Designing a minibinder against a Ruminococcus SMI1/KNR4 family protein

The target is an SMI1/KNR4 family protein from an unclassified Ruminococcus, and the sequence used here may be a single domain of it. Its site spans helix, strand and loop, mixing many acidic side chains with aromatic rings and a short run of glycines. The binder is a helical miniprotein of 87 residues. All structures and outcomes here are computed predictions, with nothing measured in an assay.

Target sequence: MNIAEKYMTDMELNEPSNPLEINKTEDKLKIKFPEQYKKFLLSHNGAEGSIGENSYLVIWSIEDIISLNEEYGVFEFTPEILYFGSDGGDMAYAFDRRNSAVKIVEIPFESISVNDAVTLSDDFDDFIKLIYNR

Starting binder sequence: MLRELRRAMRERREKRNRSIGGGMTKEEIREQVKLGERIGRLIVKLLKIARKMAEYAEKGDLEKVEELAEEAKETYAEIMELEKLLR

Structure prediction before any mutation:
């Protein structure tokens, strides 16, 4: 089941990503993105809009990941995580690489400590389902 | 200044969670999202400035602290102007 077709019908979905850009970004950041997230990017290089009845979701394009994380101070203050999107307000959604398996967390953009992060899910598709059902 | 901003962001987040999309068009929501993202980047800038001010104060470089304080005031003023546009 394609999660975009099921849960993201009210969102604007970008064109597919360049697979080489995904690999380049993984290499530069020394991270292995979750496979479900890469699959999503290969179909839609980011997205934005209402999701479910109560939520808004922004997923950034792969080309913007490094620069936005630098601008938000992630590499300086919370290098253990990597932002990939937001709720369209002041909450970031991020990959948490503190454990062997990358998890997805939420954390306020103004935070300077990973202790403010709250774990949402173990993988990308469950993250989408969770936000949809909020 | 920074404490007030953190409190306002928390209060707005709680209100938004209860009423996102209520009374706004799709385009109005998108503009509010973009505005919030810009404010968020400025808040992070203030946090970086505050961290550097503490470092230079510890070194006794008060001239640098004053330079950073001026930058913080400008950044805070920009945040406050943008806050007026949030719904």
């Amino acid at each position: 089941m394609n999660i975009a077709e099921k849960y993201m019908t009210d969102m604007e979905l970008n064109e597919p990503s360049n697979p080489l850009e995904i690999n380049k970004t993984e290499d530069k950041l020394k991270i292995k993105f979750p496979e479900q997230y890469k699959k999503f990017l290969l179909s839609h290089n980011g997205a934005e809009g209402s999701i479910g009845e109560n939520s808004y979701l922004v997923i950034w394009s792969i080309e913007d990941i490094i620069s936005l994380n630098e601008e938000y101070g992630v590499f300086e203050f919370t290098p253990e995580i990597l932002y990939f999107g937001s709720d369209g307000g002041d909450m970031a959604y991020a990959f948490d690489r503190r454990n062997s398996a990358v998890k997805i967390v939420e954390i306020p953009f103004e935070s300077i400590s990973v202790n403010d992060a709250v774990t949402l899910s173990d993988d990308f598709d469950d993250f989408i389902k969770l936000i949809y059902n909020r | 200044m920074l404490r007030e901003l953190r409190r306002a962001m928390r209060e707005r987040r709680e209100k938004r969670n209860r009423s996102i999309g209520g009374g706004m068009t799709k385009e109005e929501i998108r503009e509010q999202v973009k505005l919030g993202e810009r404010i968020g980047r400025l808040i992070v800038k203030l946090l970086k400035i505050a961290r550097k001010m503490a470092e230079y104060a510890e070194k006794g470089d008060l001239e640098k602290v004053e330079e950073l304080a001026e930058e913080a005031k400008e950044t805070y003023a920009e945040i406050m102007e943008l806050e007026k546009l949030l719904r």

At the start, the binder's first helix meets target Asp90, while its second runs past target Glu12, Tyr56, Glu71, Tyr72, Phe77 and Glu110. Every change is made in the binder. Each round is compared with the parent sequence, meaning the best design up to that point.

What does Lys34Arg/Leu35Ile/Arg51Lys, all in the second helix, do to the starting design? It is predicted to boost binding greatly, and it becomes the parent sequence. Lys34 has no steady partner, whereas Arg34 forms a salt bridge with target Glu48. Lys51 exchanges the arginine's contact with target Phe77 for a salt bridge with target Glu76, and position 35 makes no lasting contact either way. Binder Arg10 also pairs with target Glu110. Better placement of positive charge on an acidic surface is a likely explanation, though no single change can take the credit.

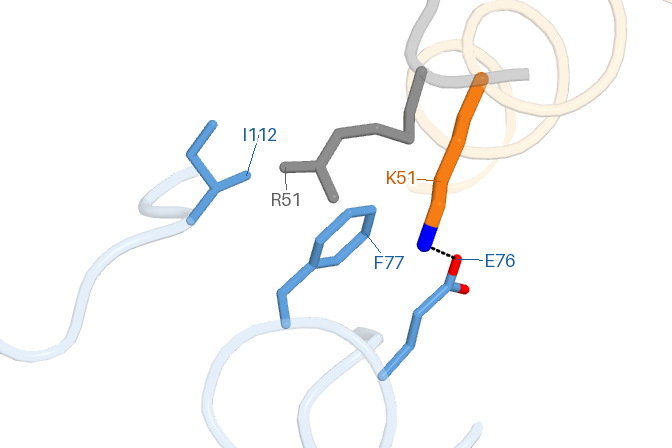
Arg51Lys beside target Glu76, Phe77 and Ile112, with the old side chain in gray, the new one in orange and target residues in blue. The close-ups each come from a single predicted structure, whose polar contacts are dashed; a bond that most other predictions lack is treated as absent in the text.

How does Arg6Tyr/Arg30Leu/Lys48Tyr fare? It scores below the parent sequence and is dropped. In the first helix, Tyr6 keeps the arginine's contacts with target Glu110. In the second, Leu30 only grazes the target where Arg30 lay against its Glu12 and Glu48. Tyr48 still rests on target Phe77 but lacks the lysine's hydrogen bond to the backbone of target Glu70. Binder Arg13 gains a salt bridge and Arg10 loses one. Removing so much positive charge at once may be the cost.

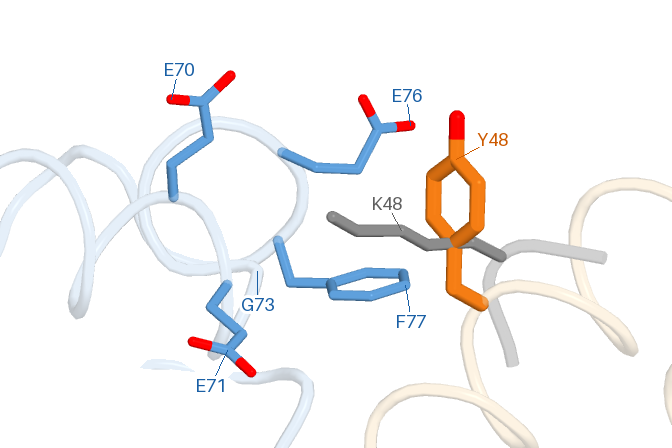
Lys48Tyr near target Glu70, Glu76 and Phe77.

What happens with Arg6Tyr/Arg34Asn/Arg41Ile? The combination is predicted to impair binding, so the parent sequence stays. Asn34, short and neutral, loses the salt bridge with target Glu48. Ile41, in the second helix, still touches target Glu71 and Tyr72, but without the arginine's salt bridge and hydrogen bond to them. Tyr6 stays against target Glu110 and this time makes no hydrogen bond to its backbone. Any of these losses could contribute.

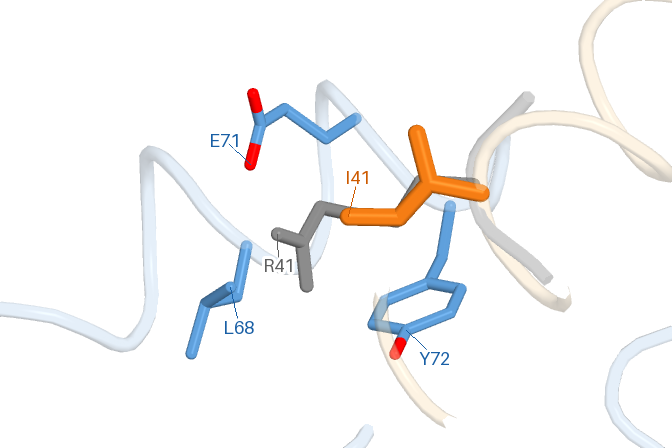
Arg41Ile with target Leu68, Glu71 and Tyr72.

What is the effect of Glu37Gln, in the second helix? It is predicted to diminish binding and is not kept. The backbone hydrogen bond linking Glu37 to target Tyr72 disappears and the binder shifts on the target. Binder Arg10 also parts from target Glu110, and binder Lys48 from the backbone of target Glu70. Removing a negative charge near an acidic target might seem helpful, and the contacts do not explain why the binder moves.

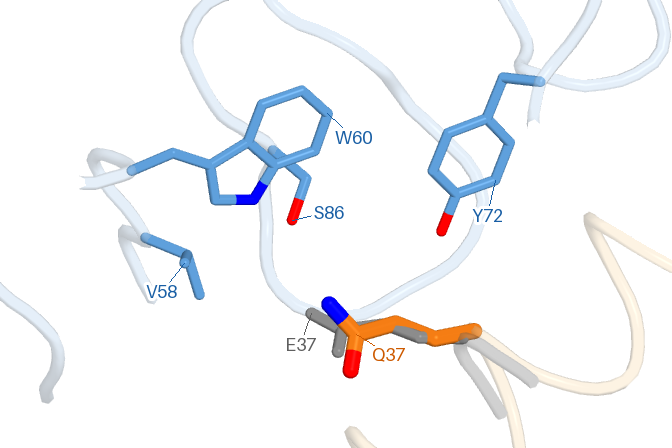
Glu37Gln among target Val58, Trp60, Tyr72 and Ser86.

Where does Gly40Ile, one helical turn further on, leave the design? It scores above the parent sequence and is carried forward. Glycine has no side chain and hardly reaches target Tyr72, while isoleucine nestles against target Tyr72, Asp90 and Phe109. Since this change stands alone, the gain is its own. It probably fills an empty space beside the aromatic rings, and replacing glycine may also steady the helix.

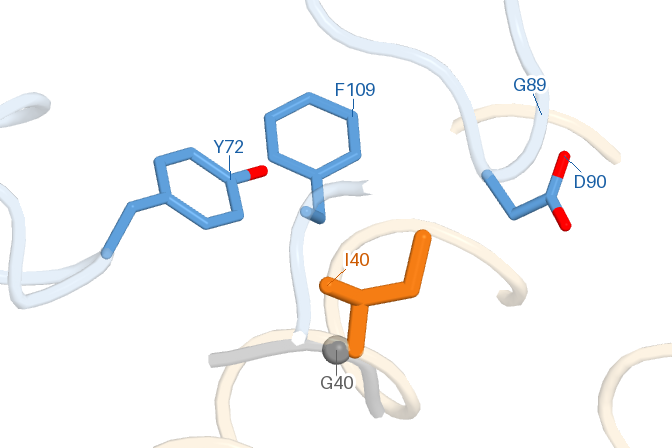
Gly40Ile facing target Tyr72, Asp90 and Phe109.

What about Ala54Gly, later in the same helix? It scores about level with the parent sequence and is not adopted. Neither residue makes steady contact with the target, which fits the neutral result. A salt bridge appears elsewhere, between binder Arg10 and target Asp90, without an evident benefit.

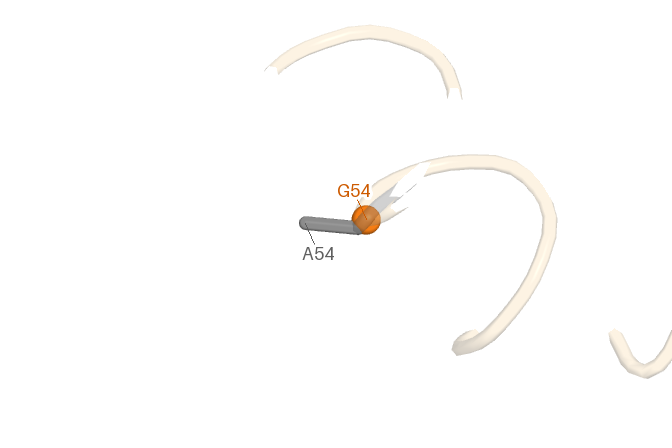
Ala54Gly, with no target residue close enough to be drawn.

How does the design respond to Ala8Arg/Arg34Lys/Ile40Gly? It scores far below the parent sequence, which is retained. Position 8, in the first helix, has no steady contact before or after. Lys34 fails to hold target Glu48 despite its positive charge, and Gly40 gives up the packing against target Tyr72, Asp90 and Phe109. Binder Arg41 also loses its hydrogen bond to target Tyr72, and binder Leu47 its contact with target Phe77. The result fits the earlier evidence for filling position 40 and suggests that arginine's reach matters at 34.

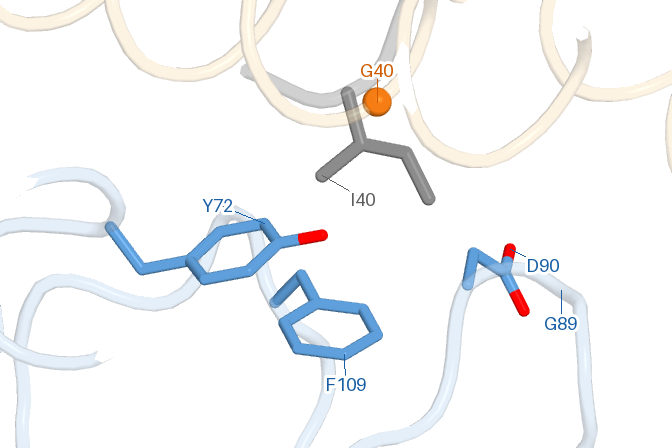
Ile40Gly with target Tyr72, Asp90 and Phe109.

What comes of Ile40Leu/Arg41Ile/Lys48Arg? This set is predicted to improve binding and becomes the parent sequence. Arg48 keeps the lysine's contacts with target Phe77 and the Glu70 backbone, and adds salt bridges with target Glu70 and Glu76, as suits its broad charged tip. Leu40 touches only target Phe109, and Ile41 again keeps its packing against target Glu71 and Tyr72 while shedding the polar bonds. The new charge pairs may help, but the changes are not separated. Arg41Ile has now appeared in both a lower-scoring and a higher-scoring design, which shows how little a group reveals about one member.

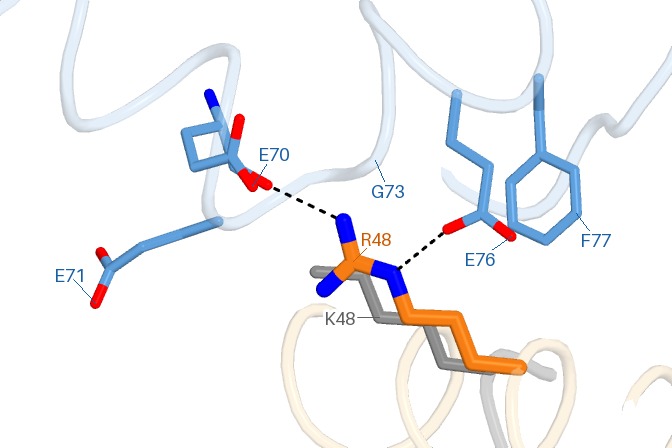
Lys48Arg beside target Glu70, Glu76 and Phe77.

What does Arg6Met/Leu40Phe bring? The pair is predicted to boost binding, and both changes are carried forward. Met6 remains against target Glu110, though without the arginine's hydrogen bond to its backbone. The larger Phe40 reaches target Asp90 as well as Phe109. In the first helix, binder Arg13 gains a salt bridge with target Asp87, and binder Arg16 a hydrogen bond to the backbone of target Gly88. Closer seating of that helix, or fuller packing at 40, could account for the gain.

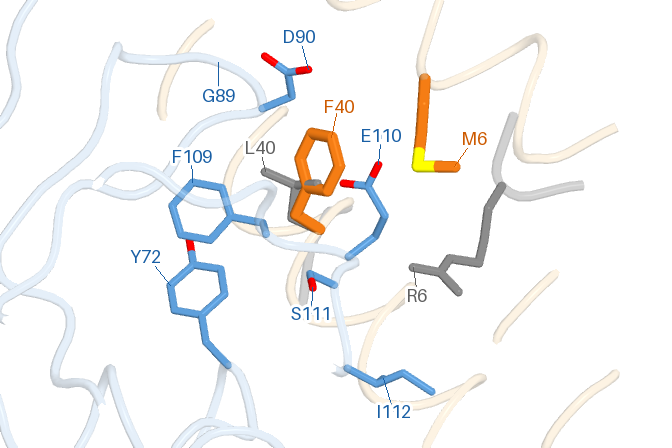
Leu40Phe and Arg6Met near target Tyr72, Asp90, Phe109 and Glu110.

How does Met6Arg/Phe40Ile/Ile41Arg compare? It scores below the parent sequence and is set aside. Arg6 lies against target Glu110 much as methionine does, Ile40 adds contact with target Tyr72, and Arg41 recovers its polar bonds to target Glu71 and Tyr72. Binder Lys26 gains a hydrogen bond to the backbone of target Asp10, while binder Leu47 loses touch with target Phe77. That loss may matter, but the otherwise richer contacts do not readily explain the decline.

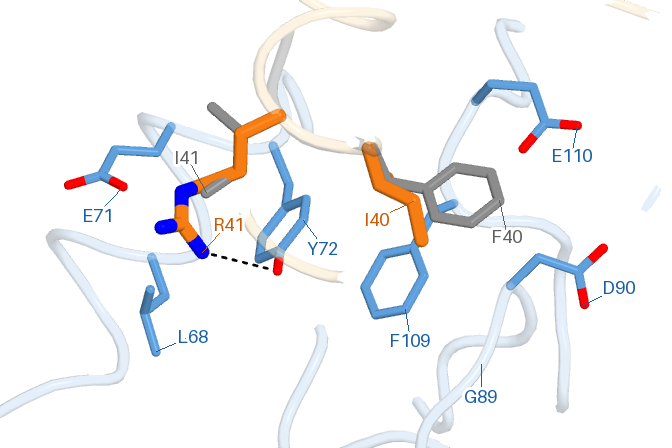
Phe40Ile and Ile41Arg with target Glu71, Tyr72, Asp90 and Phe109.

What follows from Arg13Asp/Arg30Leu? Predicted binding is essentially unchanged, and the parent sequence stands. Asp13 loses the salt bridge with target Asp87 and merely brushes the loop from target Gly88 to Asp90. Leu30 stays against target Glu48 but cannot pair with target Glu12. Binder Arg16 also loses its hydrogen bond to target Gly88. These polar contacts appear dispensable, perhaps because water competes for them.

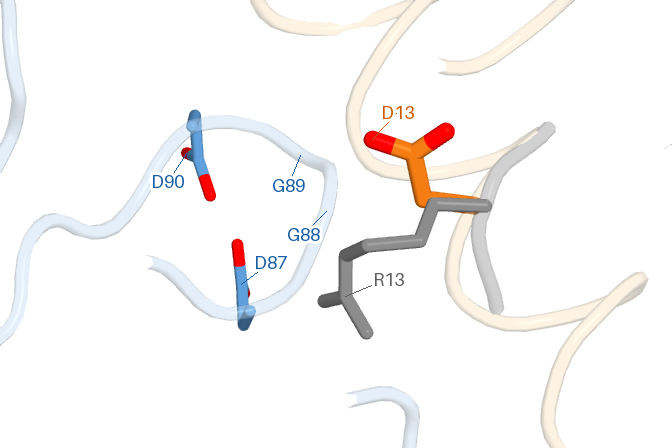
Arg13Asp beside target Asp87, Gly88, Gly89 and Asp90.

And Ile41Gln/Arg48Thr? It scores about the same as the parent sequence and is not taken up. Gln41 touches target Glu71 and Tyr72 just as isoleucine does. Thr48 replaces the arginine's contacts with target Glu70, Glu76 and Phe77 by a hydrogen bond to Glu76. Unless the changes offset each other, neither a hydrophobic residue at 41 nor a charge at 48 is essential.

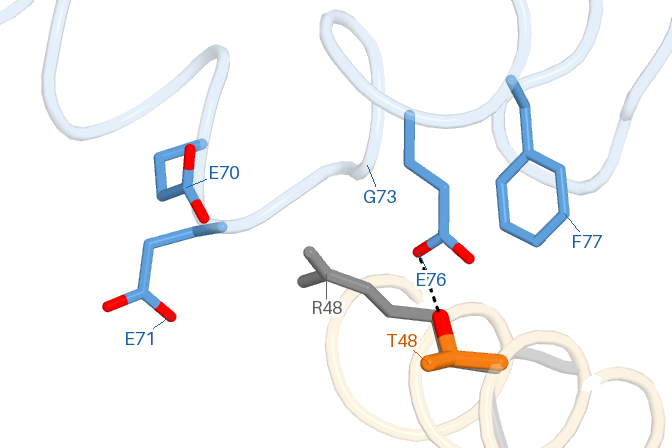
Arg48Thr near target Glu70, Glu76 and Phe77.

What results from Met6Arg/Ile41Arg/Leu47Lys? It is predicted to diminish binding, leaving the parent sequence in place. Arg6 forms salt bridges with target Asp90 and Glu110, and Arg41 bonds to target Glu71 and Tyr72 again. In the second helix, Leu47 lies between target Phe77 and Glu110, whereas Lys47 leaves the ring, touches target Ile112 and hydrogen bonds to the Glu110 backbone. Charged groups must shed water to enter an interface, and that cost may outweigh the new bonds. This round shares Arg6, Arg41 and the lost Phe77 contact with the Met6Arg/Phe40Ile/Ile41Arg round, so all remain suspects.

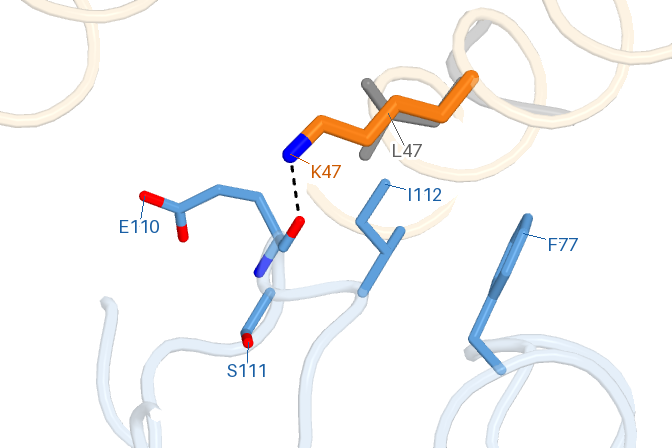
Leu47Lys among target Phe77, Glu110, Ser111 and Ile112.

What does Phe40Leu do by itself? It makes no clear difference to predicted binding, and Phe40 stays. Leucine keeps the contact with target Phe109 and loses that with target Asp90, which binder Met6 now touches. Position 40 therefore seems to need hydrophobic bulk more than an aromatic ring. This also hints that Met6 contributed to the earlier gain from Arg6Met/Leu40Phe.

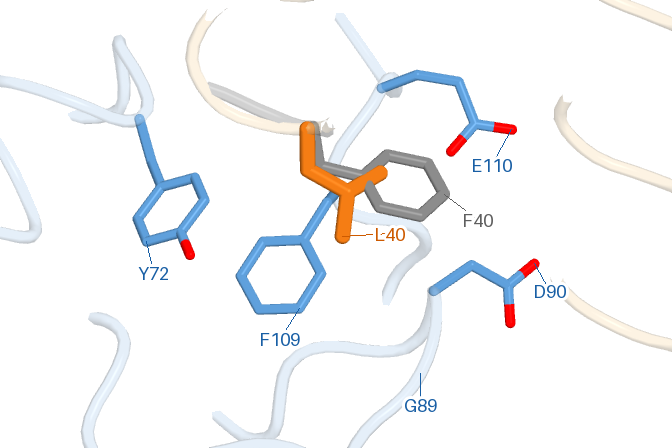
Phe40Leu facing target Tyr72, Asp90 and Phe109.

How does Ile29Ser/Val33Asn, early in the second helix, turn out? It is predicted to impair binding severely and is discarded. Ile29 and Val33 both rest against target Tyr56, with Val33 also covering target Gly88. Ser29 has no steady contact, and Asn33 instead hydrogen bonds to target Glu48. The binder shifts, and residues of its first helix change partners. The nonpolar pair probably anchors this end of the interface, although their separate shares are unknown.

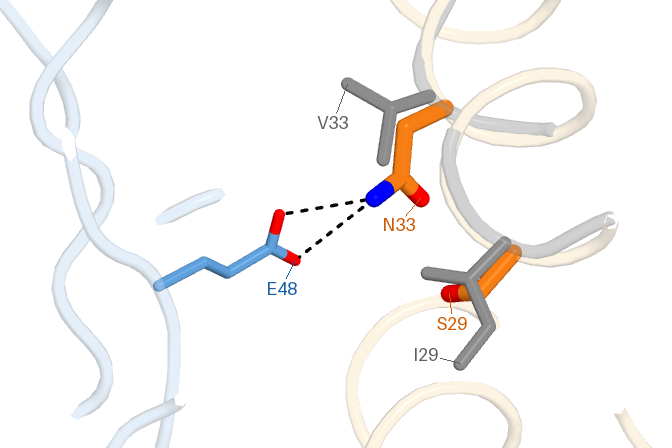
Val33Asn and Ile29Ser with target Glu48, the old binder being laid onto the new pose.

What is the outcome of Arg16Tyr, in the first helix? It scores on a par with the parent sequence and is not kept. The arginine's hydrogen bond to the backbone of target Gly88 gives way to contact between Tyr16 and target Tyr56. Binder Arg13 also reaches that ring but comes close to the like charge of target Arg134. The gains and losses may simply cancel.

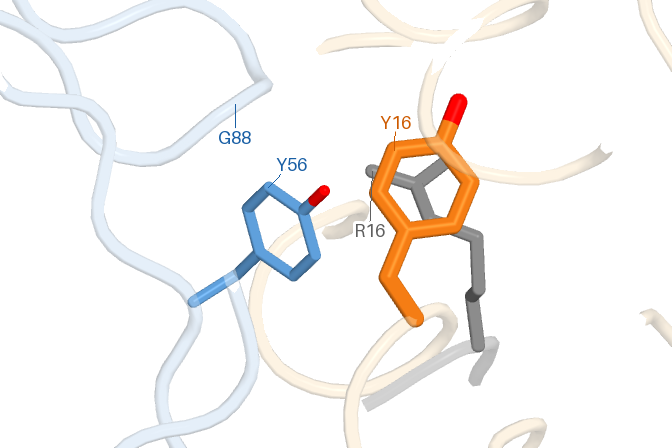
Arg16Tyr beside target Tyr56 and Gly88.

The best design overall is the one that emerges from the Arg6Met/Leu40Phe round. It differs from the start by Arg6Met/Lys34Arg/Leu35Ile/Gly40Phe/Arg41Ile/Lys48Arg/Arg51Lys, scores far above it, and has a confidently predicted interface.

Final binder sequence: MLRELMRAMRERREKRNRSIGGGMTKEEIREQVRIGERIFILIVKLLRIAKKMAEYAEKGDLEKVEELAEEAKETYAEIMELEKLLR

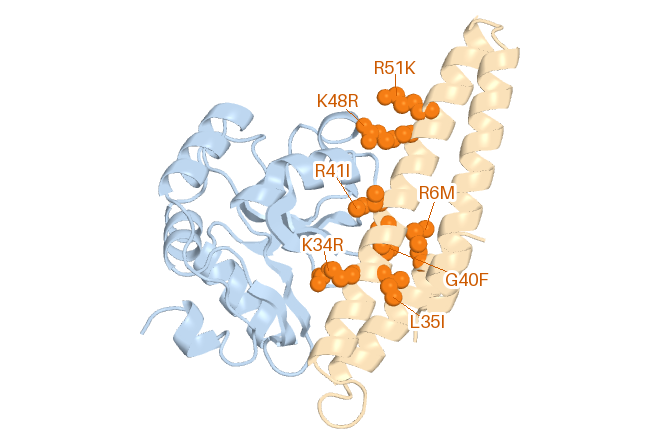
The whole final complex, with the target in pale blue, the binder in pale orange and the side chains that differ from the start as orange spheres.

For this target, the predictions favor a helix that lays nonpolar side chains against the aromatic residues. Binder Ile29 and Val33 cover target Tyr56, and position 40 needs a bulky hydrophobic residue against target Phe109, with phenylalanine and leucine doing about equally well. Binder Val44, never varied, meets target Tyr72, and Leu47 meets target Phe77. Around these, the favored designs keep Glu37 and carry Arg34 for target Glu48, Lys51 for target Glu76 and Met6 against target Glu110, though the last three are supported only by grouped changes. Binder positions 13, 16, 30 and 48 appear more tolerant, and 41 accepts isoleucine or glutamine.

The predictions argue against glycine at binder position 40, glutamine at 37, and a polar pair at 29 and 33. They also discourage adding positive charge indiscriminately: on this acidic surface, designs that restore arginine at both 6 and 41 score lower despite their extra salt bridges.